# Reading a nanobody interface, one mutant at a time

The target is a pyridoxamine 5'-phosphate oxidase family protein from Actinomycetota. Every structure and every binding effect described here is a computer prediction; nothing was measured.

Target sequence: MTVQTWLVDLSGDECARLLEAAVVGRLGVVIQGRPEIFPVSHVYDAESGSVAFPTGGHTKIHAALEWPWVAYEIDGLDESAETAWSVQVVGRAEEITDLELIERLSRLRAERVRWISGESVRWLRIVAVKVSGRRIQAVSPE

Starting nanobody, numbered sequentially along the chain: DVQLVESGGGLVQPGGSLRLSCAASESTLSSYSIAWYRQGPGEQRELVAVIFTDDGTFYADSVKGRFTISRDNAKNMVYLLMSNLRPEDTAVYYCNRGWLSPWGQGTQVTVSS

Structure prediction before any mutation:
Amino acid sequence: MTVQTWLVDLSGDECARLLEAAVVGRLGVVIQGRPEIFPVSHVYDAESGSVAFPTGGHTKIHAALEWPWVAYEIDGLDESAETAWSVQVVGRAEEITDLELIERLSRLRAERVRWISGESVRWLRIVAVKVSGRRIQAVSPE
Amino acid sequence: DVQLVESGGGLVQPGGSLRLSCAASESTLSSYSIAWYRQGPGEQRELVAVIFTDDGTFYADSVKGRFTISRDNAKNMVYLLMSNLRPEDTAVYYCNRGWLSPWGQGTQVTVSS
């Protein structure tokens, strides 16, 4: 099969729209020098380019804060356009300790992801230093 | 949350230096990661530098080696020291502590011969 694919860089605005629309992604962390990936549900702040998510007290995720550089990835398919896309956020994870902010984040998440129940008491955010994305398509962009 | 106040901008010749300041009236900046962004005419706002809560730093490639972000906890200030300025550094500069914080008015930096 001879399928050509074309790689198009996404604009910052398109990355923001995709992050805002997505509700689940993959958090990449380093634990004792080795990469691990955890699925999380997130809330996105377009103003700062930041991702926040509850951890549920997951000990491995919190242990990763000793080396807090993380990556966060979302992706998807658009079958009607025969395209696939991905967005990555790179930055440092830090714990949110402001209870008022935690309450606001919990309400925002509940508006987006009603299938997640239970109260989460610990939240992390990614202080983003880079947001990038790509779209892969089978049809030439010409 | 209370917006931060930017100051220290101005007109400077290429190769010159400026120090921008970021202040808050009601919150301790040392508890937050603080970032400087800039927005040039007709451009999107872009990240310039970050100082994290542990005082680690990050710089955009376009400014690395020329700009220095720093924190003075005694004065509750964050600074952006800009050296070797170029015309492409012309922009409104903003500081922000993130999540749901409103943007301030910014401070204009103009690099022109």

## 1. Thr53 to Ala and Gly98 to Glu

Q: The first baseline is the starting nanobody. Assess whether the mutant with Thr53 to Ala (in the binding loop CDR2) and Gly98 to Glu (in CDR3) is likely to gain or lose affinity for the target.

A: Likely to lose affinity, by a clear margin. Residue 53 makes only slight contact with the target's Glu94 before and after. Glu98 gains a salt bridge with the target's Arg125 and a hydrogen bond to its Ser50, where glycine offered little. Yet two of the binder's other salt bridges vanish, Asp1 with Arg104 and Arg45 with Glu47, and the new one perhaps does not repay them. The baseline stays.

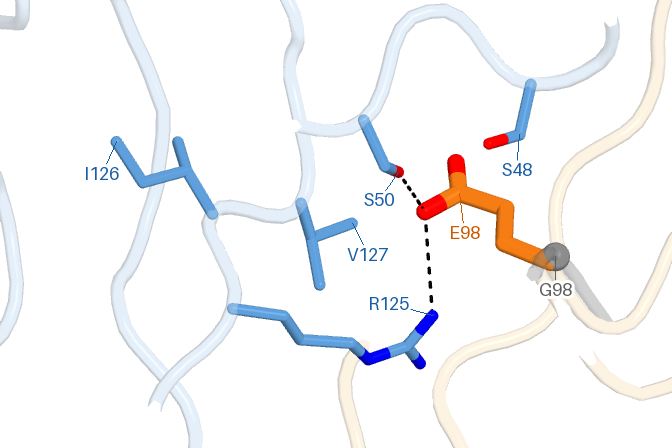
Gly98 to Glu near target residues Ser48, Ser50 and Arg125, with the old side chain gray, the new one orange and the target's residues blue. Here and below, any dashes link polar atoms that lie close in one sampled model; the text goes by what most predictions agree on, which may be fewer bonds.

## 2. Phe52 to Tyr and Phe58 to Tyr

Q: If the binder carried Phe52 to Tyr and Phe58 to Tyr, both in CDR2, would its binding to the target get stronger?

A: No, it is predicted to weaken greatly. In the baseline, Phe52 lies against the target's Trp69, Arg92 and Val127, and Phe58 against its Val129. Each edit adds just one hydroxyl, but the model finds no dependable placement for the mutant, so the contacts cannot say which edit hurts or why. The baseline stays.

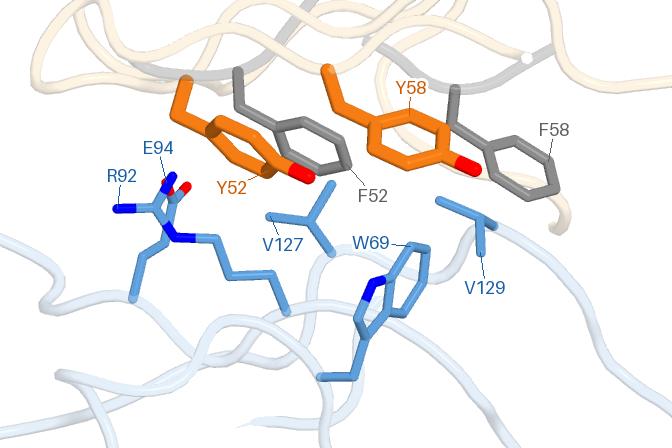
Phe52 to Tyr and Phe58 to Tyr near target residues Trp69, Arg92, Val127 and Val129.

## 3. Phe52 to Val and Arg97 to Trp

Q: Does the mutant with Phe52 to Val (CDR2) and Arg97 to Trp (CDR3) weaken or strengthen the association of the binder with the target?

A: Weakens it, by a large predicted margin. Phe52 covers Trp69, Arg92 and Val127 on the target, while Arg97 only grazes Arg125. Valine is smaller and has no ring, so it probably covers that patch less well. The mutant's pose is unreliable, though, and the two edits cannot be separated here. The baseline is unchanged.

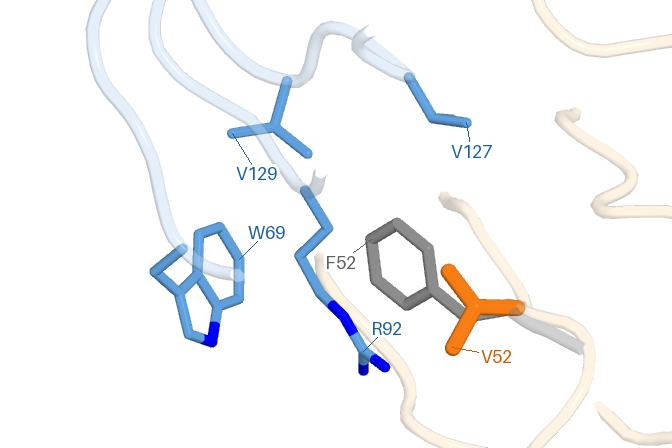
Phe52 to Val, laid onto the earlier design's pose, near target residues Trp69, Arg92, Val127 and Val129.

## 4. Ser33 to Asn and Gly98 to Lys

Q: True or false: Ser33 to Asn (CDR1) together with Gly98 to Lys (CDR3) would boost the binder's affinity for the target.

A: False; affinity is predicted to go down sharply. The baseline's Ser33 hydrogen-bonds to the target's Glu94 and sits against Val127, and Gly98 lies lightly beside Asp45 and Ser48. Both replacements are bulkier, which may crowd these spots, but no trustworthy pose emerges to show it. The baseline stays.

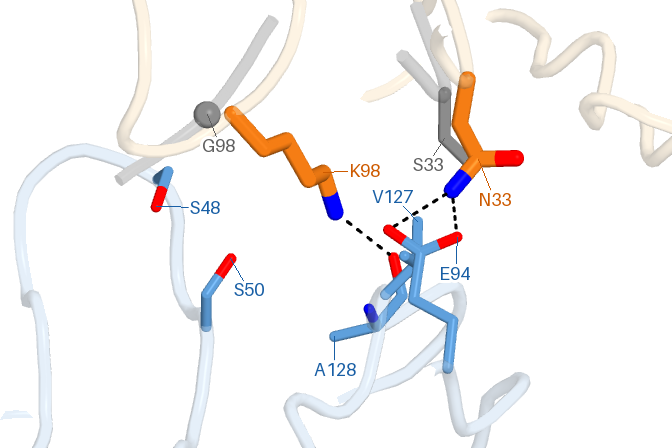
Ser33 to Asn and Gly98 to Lys near target residues Ser48, Ser50, Glu94 and Val127.

## 5. Trp99 to Phe, Leu100 to Tyr and Ser101 to Gly

Q: Assess whether the mutant with Trp99 to Phe, Leu100 to Tyr and Ser101 to Gly, three neighbors in CDR3, is likely to gain or lose affinity for the target.

A: Likely to gain affinity, clearly. The whole binder shifts in the model. Trp99 had packed around the target's Tyr44, Ala52 and Leu101; Phe99 instead meets Ala16, Leu19, Tyr44, Gly49 and Val131, a mostly nonpolar setting that plausibly suits its ring. Leu100 had lain on Arg104, whereas Tyr100 rests on Gly12, Asp13 and Ala16 and hydrogen-bonds to Asp13. Gly101 touches the target only lightly. The edits came together, so none earns the credit alone. All three are carried into the new baseline.

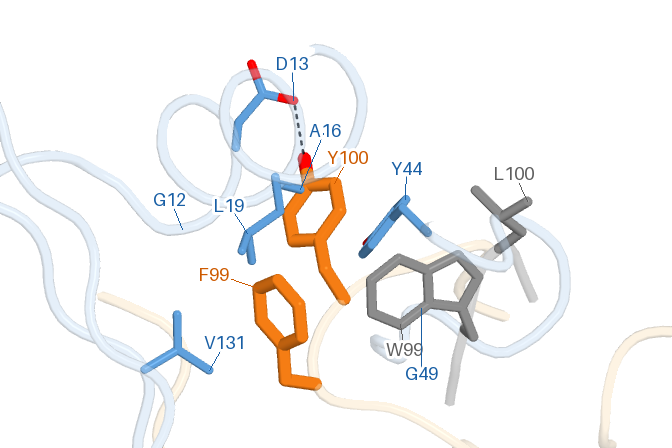
Trp99 to Phe and Leu100 to Tyr near target residues Asp13, Ala16, Leu19, Tyr44 and Val131, with the old binder laid onto the new pose.

## 6. Phe52 to Val

Q: If the binder carried Phe52 to Val as its only new edit, would its binding to the target get stronger?

A: No, it is expected to weaken greatly. In this baseline Phe52 still packs against the target's Arg92 and Val127. Valine brings less bulk and no aromatic ring, the likely reason for the loss, though the mutant again lacks a reliable pose. This time no second edit shares the blame. The baseline stays.

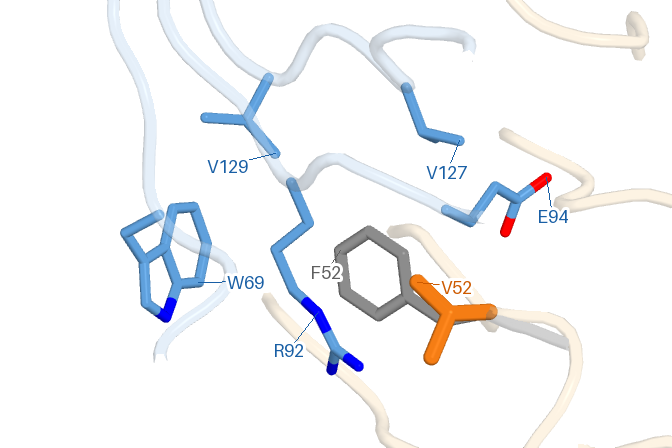
Phe52 to Val, laid onto the earlier design's pose, near target residues Trp69, Arg92 and Val127.

## 7. Thr53 to Leu

Q: Does the Thr53 to Leu mutant, edited in CDR2, weaken or strengthen the association of the binder with the target?

A: Strengthens it, by a clear predicted margin. Thr53 had a hydrogen bond to the target's Glu94; Leu53 gives that up and packs against the same residue. Its larger nonpolar surface may be worth more here than the lost bond. Elsewhere, the binder's Gln44 now rests on Ser11. Leu53 joins the baseline.

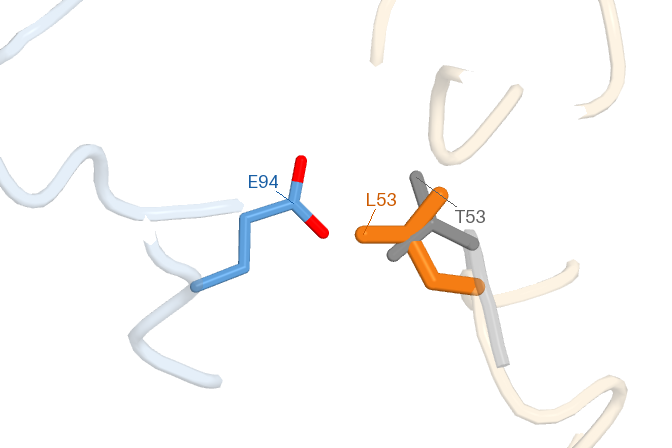
Thr53 to Leu beside target residue Glu94.

## 8. Ser33 to Ala and Pro102 to Tyr

Q: True or false: Ser33 to Ala (CDR1) with Pro102 to Tyr (CDR3) would boost the binder's affinity for the target.

A: False; affinity is predicted to drop a long way. Ser33 hydrogen-bonds to the target's Glu94 and touches Val127, while Pro102 lightly brushes the stretch from Ala46 to Gly49. Alanine has no hydroxyl to keep that hydrogen bond, a plausible part of the cost. With no dependable pose, the share due to Tyr102 is unknown. The baseline stays.

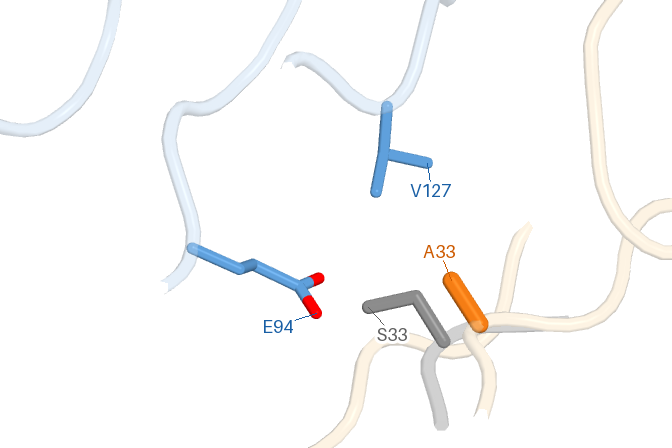
Ser33 to Ala near target residues Glu94 and Val127.

## 9. Phe58 to His and Tyr100 to Ala

Q: Assess whether the mutant with Phe58 to His (CDR2) and Tyr100 to Ala (CDR3) is likely to gain or lose affinity for the target.

A: Likely to gain affinity, clearly. His58 keeps the packing on the target's Val129 that Phe58 had. Ala100 gives up tyrosine's packing on Gly12 and Asp13 and makes only light contacts. Meanwhile, Arg97's side chain picks up a hydrogen bond to the backbone of Glu47, and Ser31's backbone gains one to Arg125. These contacts do not clearly explain the gain or divide it between the edits. Both are carried forward.

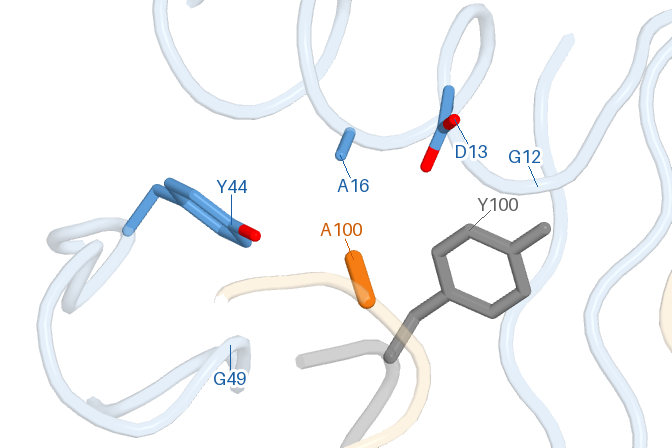
Tyr100 to Ala near target residues Gly12, Asp13, Ala16, Tyr44 and Gly49.

## 10. Phe99 to Asp

Q: If the binder carried Phe99 to Asp in CDR3, would its binding to the target get stronger?

A: No, it is predicted to weaken greatly. Phe99 packs among the target's Ala16, Leu19, Tyr44, Ala128 and Val131, and pairs backbone to backbone with Gly49. Asp99 loses all that packing and pairs with Ser48 instead. A charged side chain is probably a poor match for such nonpolar surroundings. The baseline stays.

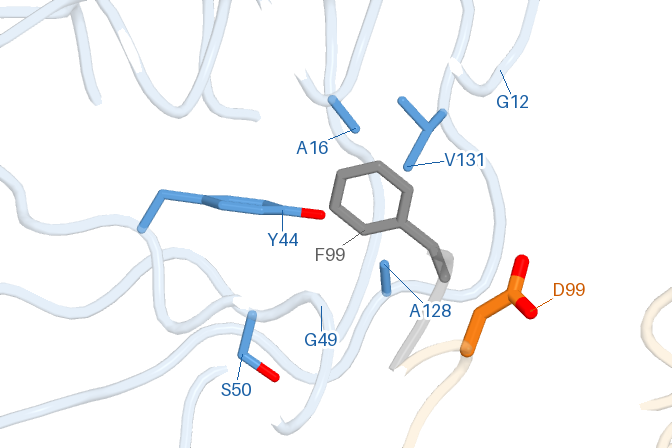
Phe99 to Asp near target residues Ala16, Tyr44, Gly49, Ala128 and Val131.

## 11. Phe52 to Tyr, Ala100 to Gly and Gly101 to Tyr

Q: Does the mutant with Phe52 to Tyr (CDR2), Ala100 to Gly and Gly101 to Tyr (both CDR3) weaken or strengthen the association of the binder with the target?

A: Weakens it, by a large predicted margin. Tyr52 still packs on the target's Arg92 and Val127, as Phe52 did, and Tyr101 even gains a hydrogen bond to Asp98. But the pose shifts, and the binder's Leu47 and Tyr32 lose their packing on Val129 and Arg125. Bulky Tyr101 may force that shift, although the edits cannot be told apart. The baseline stays.

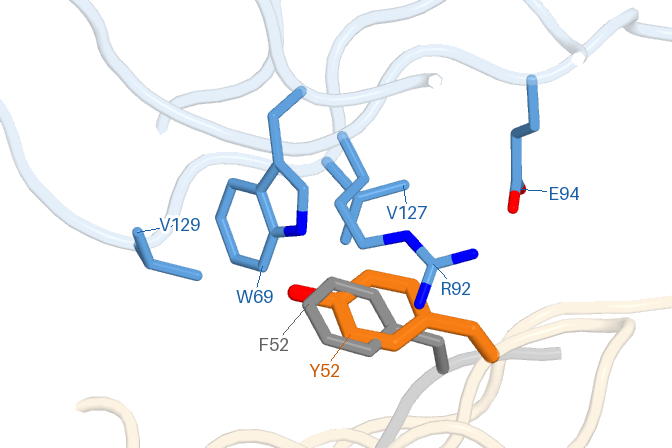
Phe52 to Tyr near target residues Trp69, Arg92, Glu94 and Val127.

## 12. Tyr32 to Gly

Q: True or false: Tyr32 to Gly, in CDR1, would boost the binder's affinity for the target.

A: False; affinity is predicted to go down, clearly but not drastically. Tyr32 packs on the target's Arg125. Glycine has no side chain to do so, which probably accounts for some of the loss. Two hydrogen bonds also go: Ser31's backbone to Arg125, and Arg97 to the backbone of Glu47. The baseline stays.

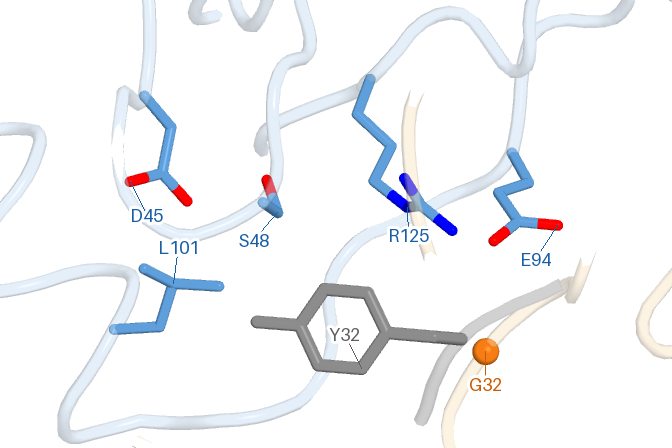
Tyr32 to Gly near target residues Ser48, Glu94 and Arg125.

## 13. Phe99 to Tyr

Q: Assess whether the Phe99 to Tyr mutant, edited in CDR3, is likely to gain or lose affinity for the target.

A: Likely to lose affinity, by a clear margin. Tyr99 finds a hydrogen bond to the backbone of the target's Gly12, but its packing shrinks from seven residues to Gly12 and Val131. Its backbone pairing also moves from Gly49 to Ser48. The added polar hydroxyl probably sits poorly where the plain ring fitted. The baseline stays.

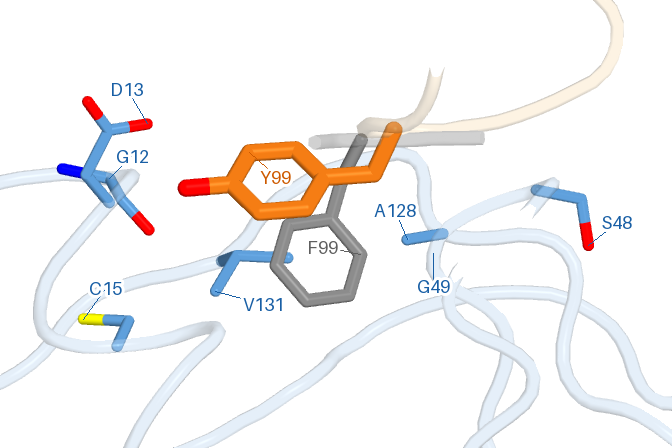
Phe99 to Tyr near target residues Gly12, Ser48, Gly49, Ala128 and Val131.

## 14. Ser31 to Thr and Asp54 to Asn

Q: If the binder carried Ser31 to Thr (CDR1) and Asp54 to Asn (CDR2), would its binding to the target get stronger?

A: No, it is expected to weaken instead, clearly. Thr31 keeps the backbone hydrogen bond to the target's Arg125. Asp54, however, had a salt bridge with Arg92, and uncharged Asn54 cannot form one. That is the likelier cause, though the edits were not tried apart. The baseline stays.

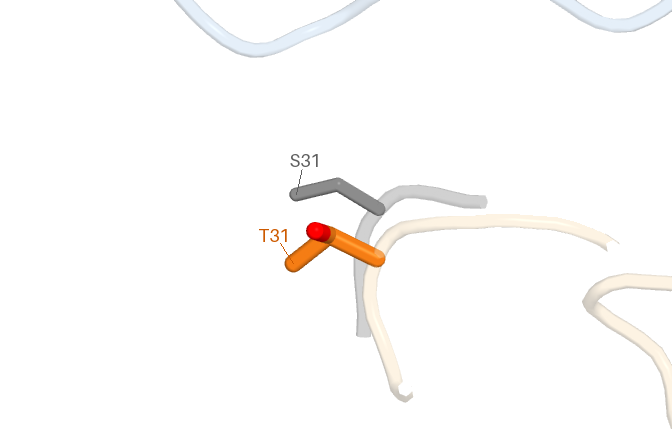
Ser31 to Thr, with no target residue close enough to be drawn.

## 15. Gly101 to Ala

Q: Does the Gly101 to Ala mutant, edited in CDR3, weaken or strengthen the association of the binder with the target?

A: Weakens it, by a clear predicted margin. Ala101 packs on the target's Ser48, where Gly101 made only light contacts nearby. In exchange, neighboring Phe99 loses its backbone pairing with Gly49 and its packing on Ser50. Even one extra methyl group may be enough to disturb the loop. The baseline stays.

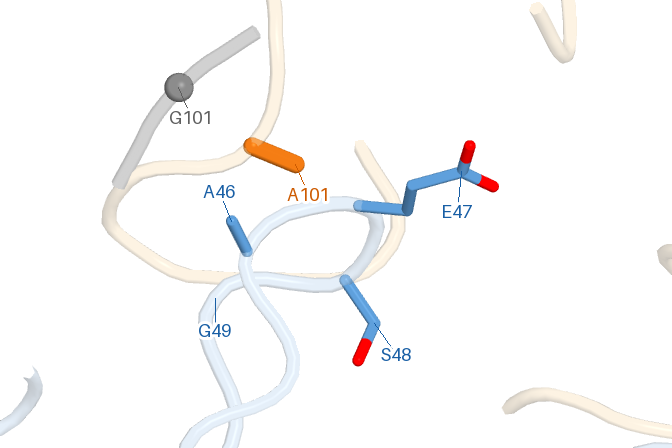
Gly101 to Ala near target residues Ala46, Glu47, Ser48 and Gly49.

## 16. Ser31 to Tyr and Tyr32 to Asp

Q: True or false: Ser31 to Tyr with Tyr32 to Asp, side by side in CDR1, would boost the binder's affinity for the target.

A: False; affinity is predicted to fall sharply. The pose shifts, and Tyr31 lands on the target's own His58. Ser31's backbone hydrogen bond and Tyr32's packing, both to Arg125, disappear, and Asp32 finds no lasting partner. Losing the aromatic ring at 32 plausibly contributes, but the edits came as a pair. The baseline stays.

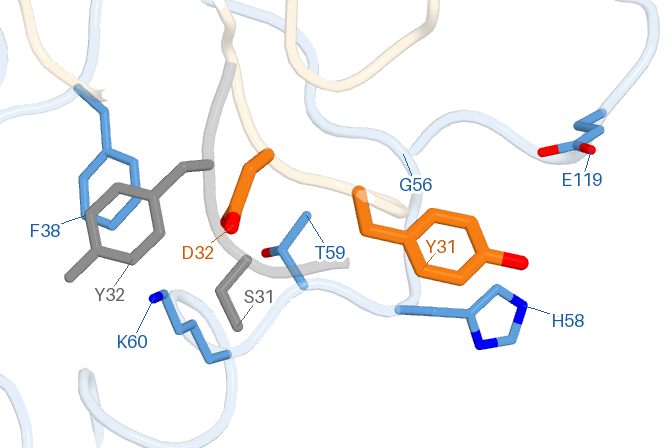
Ser31 to Tyr and Tyr32 to Asp near target residues Phe38, His58, Thr59 and Lys60, with the old binder laid onto the new pose.

## 17. His58 to Leu and Phe99 to Trp

Q: Assess whether the mutant with His58 to Leu (CDR2) and Phe99 to Trp (CDR3) is likely to gain or lose affinity for the target.

A: Likely to lose affinity, clearly. Leu58 keeps Val129 and adds packing on the target's Trp69. Trp99 still packs widely, but it loses Leu19 and Ser50 and swaps the backbone pairing with Gly49 for a side-chain hydrogen bond to that residue's backbone. Its larger ring may fit less neatly, though the contacts do not settle the matter. The baseline stays.

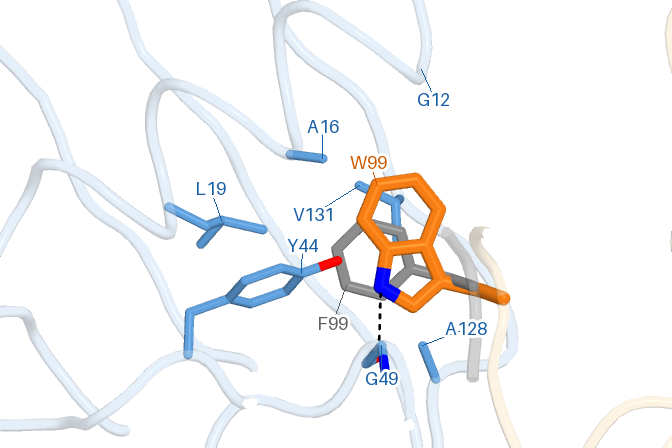
Phe99 to Trp near target residues Gly12, Leu19, Tyr44, Gly49 and Val131.

## The overall best

The best design is the mutant from trial 9, predicted to bind far better than the starting nanobody. It carries Thr53 to Leu, Phe58 to His, Trp99 to Phe, Leu100 to Ala (by way of Tyr) and Ser101 to Gly.

Final sequence: DVQLVESGGGLVQPGGSLRLSCAASESTLSSYSIAWYRQGPGEQRELVAVIFLDDGTHYADSVKGRFTISRDNAKNMVYLLMSNLRPEDTAVYYCNRGFAGPWGQGTQVTVSS

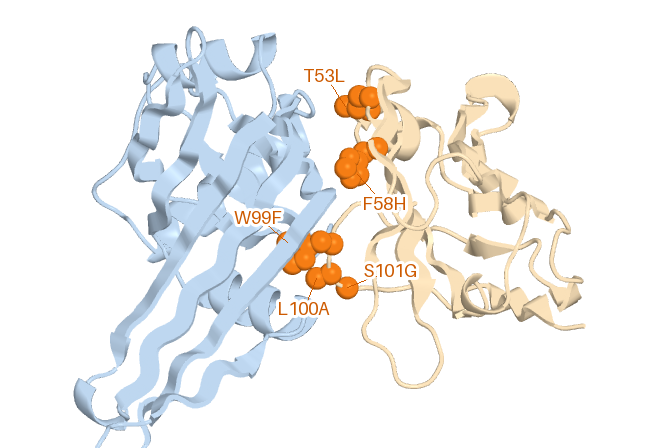
The whole final complex, with the target pale blue, the binder pale orange and the side chains that differ from the start as orange spheres.

## What this target wants from a binder

The predictions favor an uncharged aromatic at binder position 99, set among the target's Ala16, Leu19, Tyr44, Ala128 and Val131. Phenylalanine does best: aspartate and tyrosine each lose when tried alone, and tryptophan loses alongside another edit. Position 52 also favors phenylalanine, against Arg92 and Val127. Valine fails there even alone, and tyrosine fails in two combinations.

Around these, Tyr32 covers Arg125, Leu53 covers Glu94, and Asp54 offers a negative charge to Arg92. Position 33 seems to favor serine, but its replacements were never tried alone. Position 58 needs something that packs on Val129; histidine arrived in a winning pair, so its own share is uncertain, as is that of the small alanine at 100.

In CDR3, glycine looks best at 101, where even alanine costs predicted affinity, and probably at 98, where glutamate and lysine both lost in company. The things to avoid are charge at 99, lost bulk at 52 and added bulk at 101. A new hydrogen bond or salt bridge is also no guarantee: several losing mutants gained one while giving up contacts elsewhere.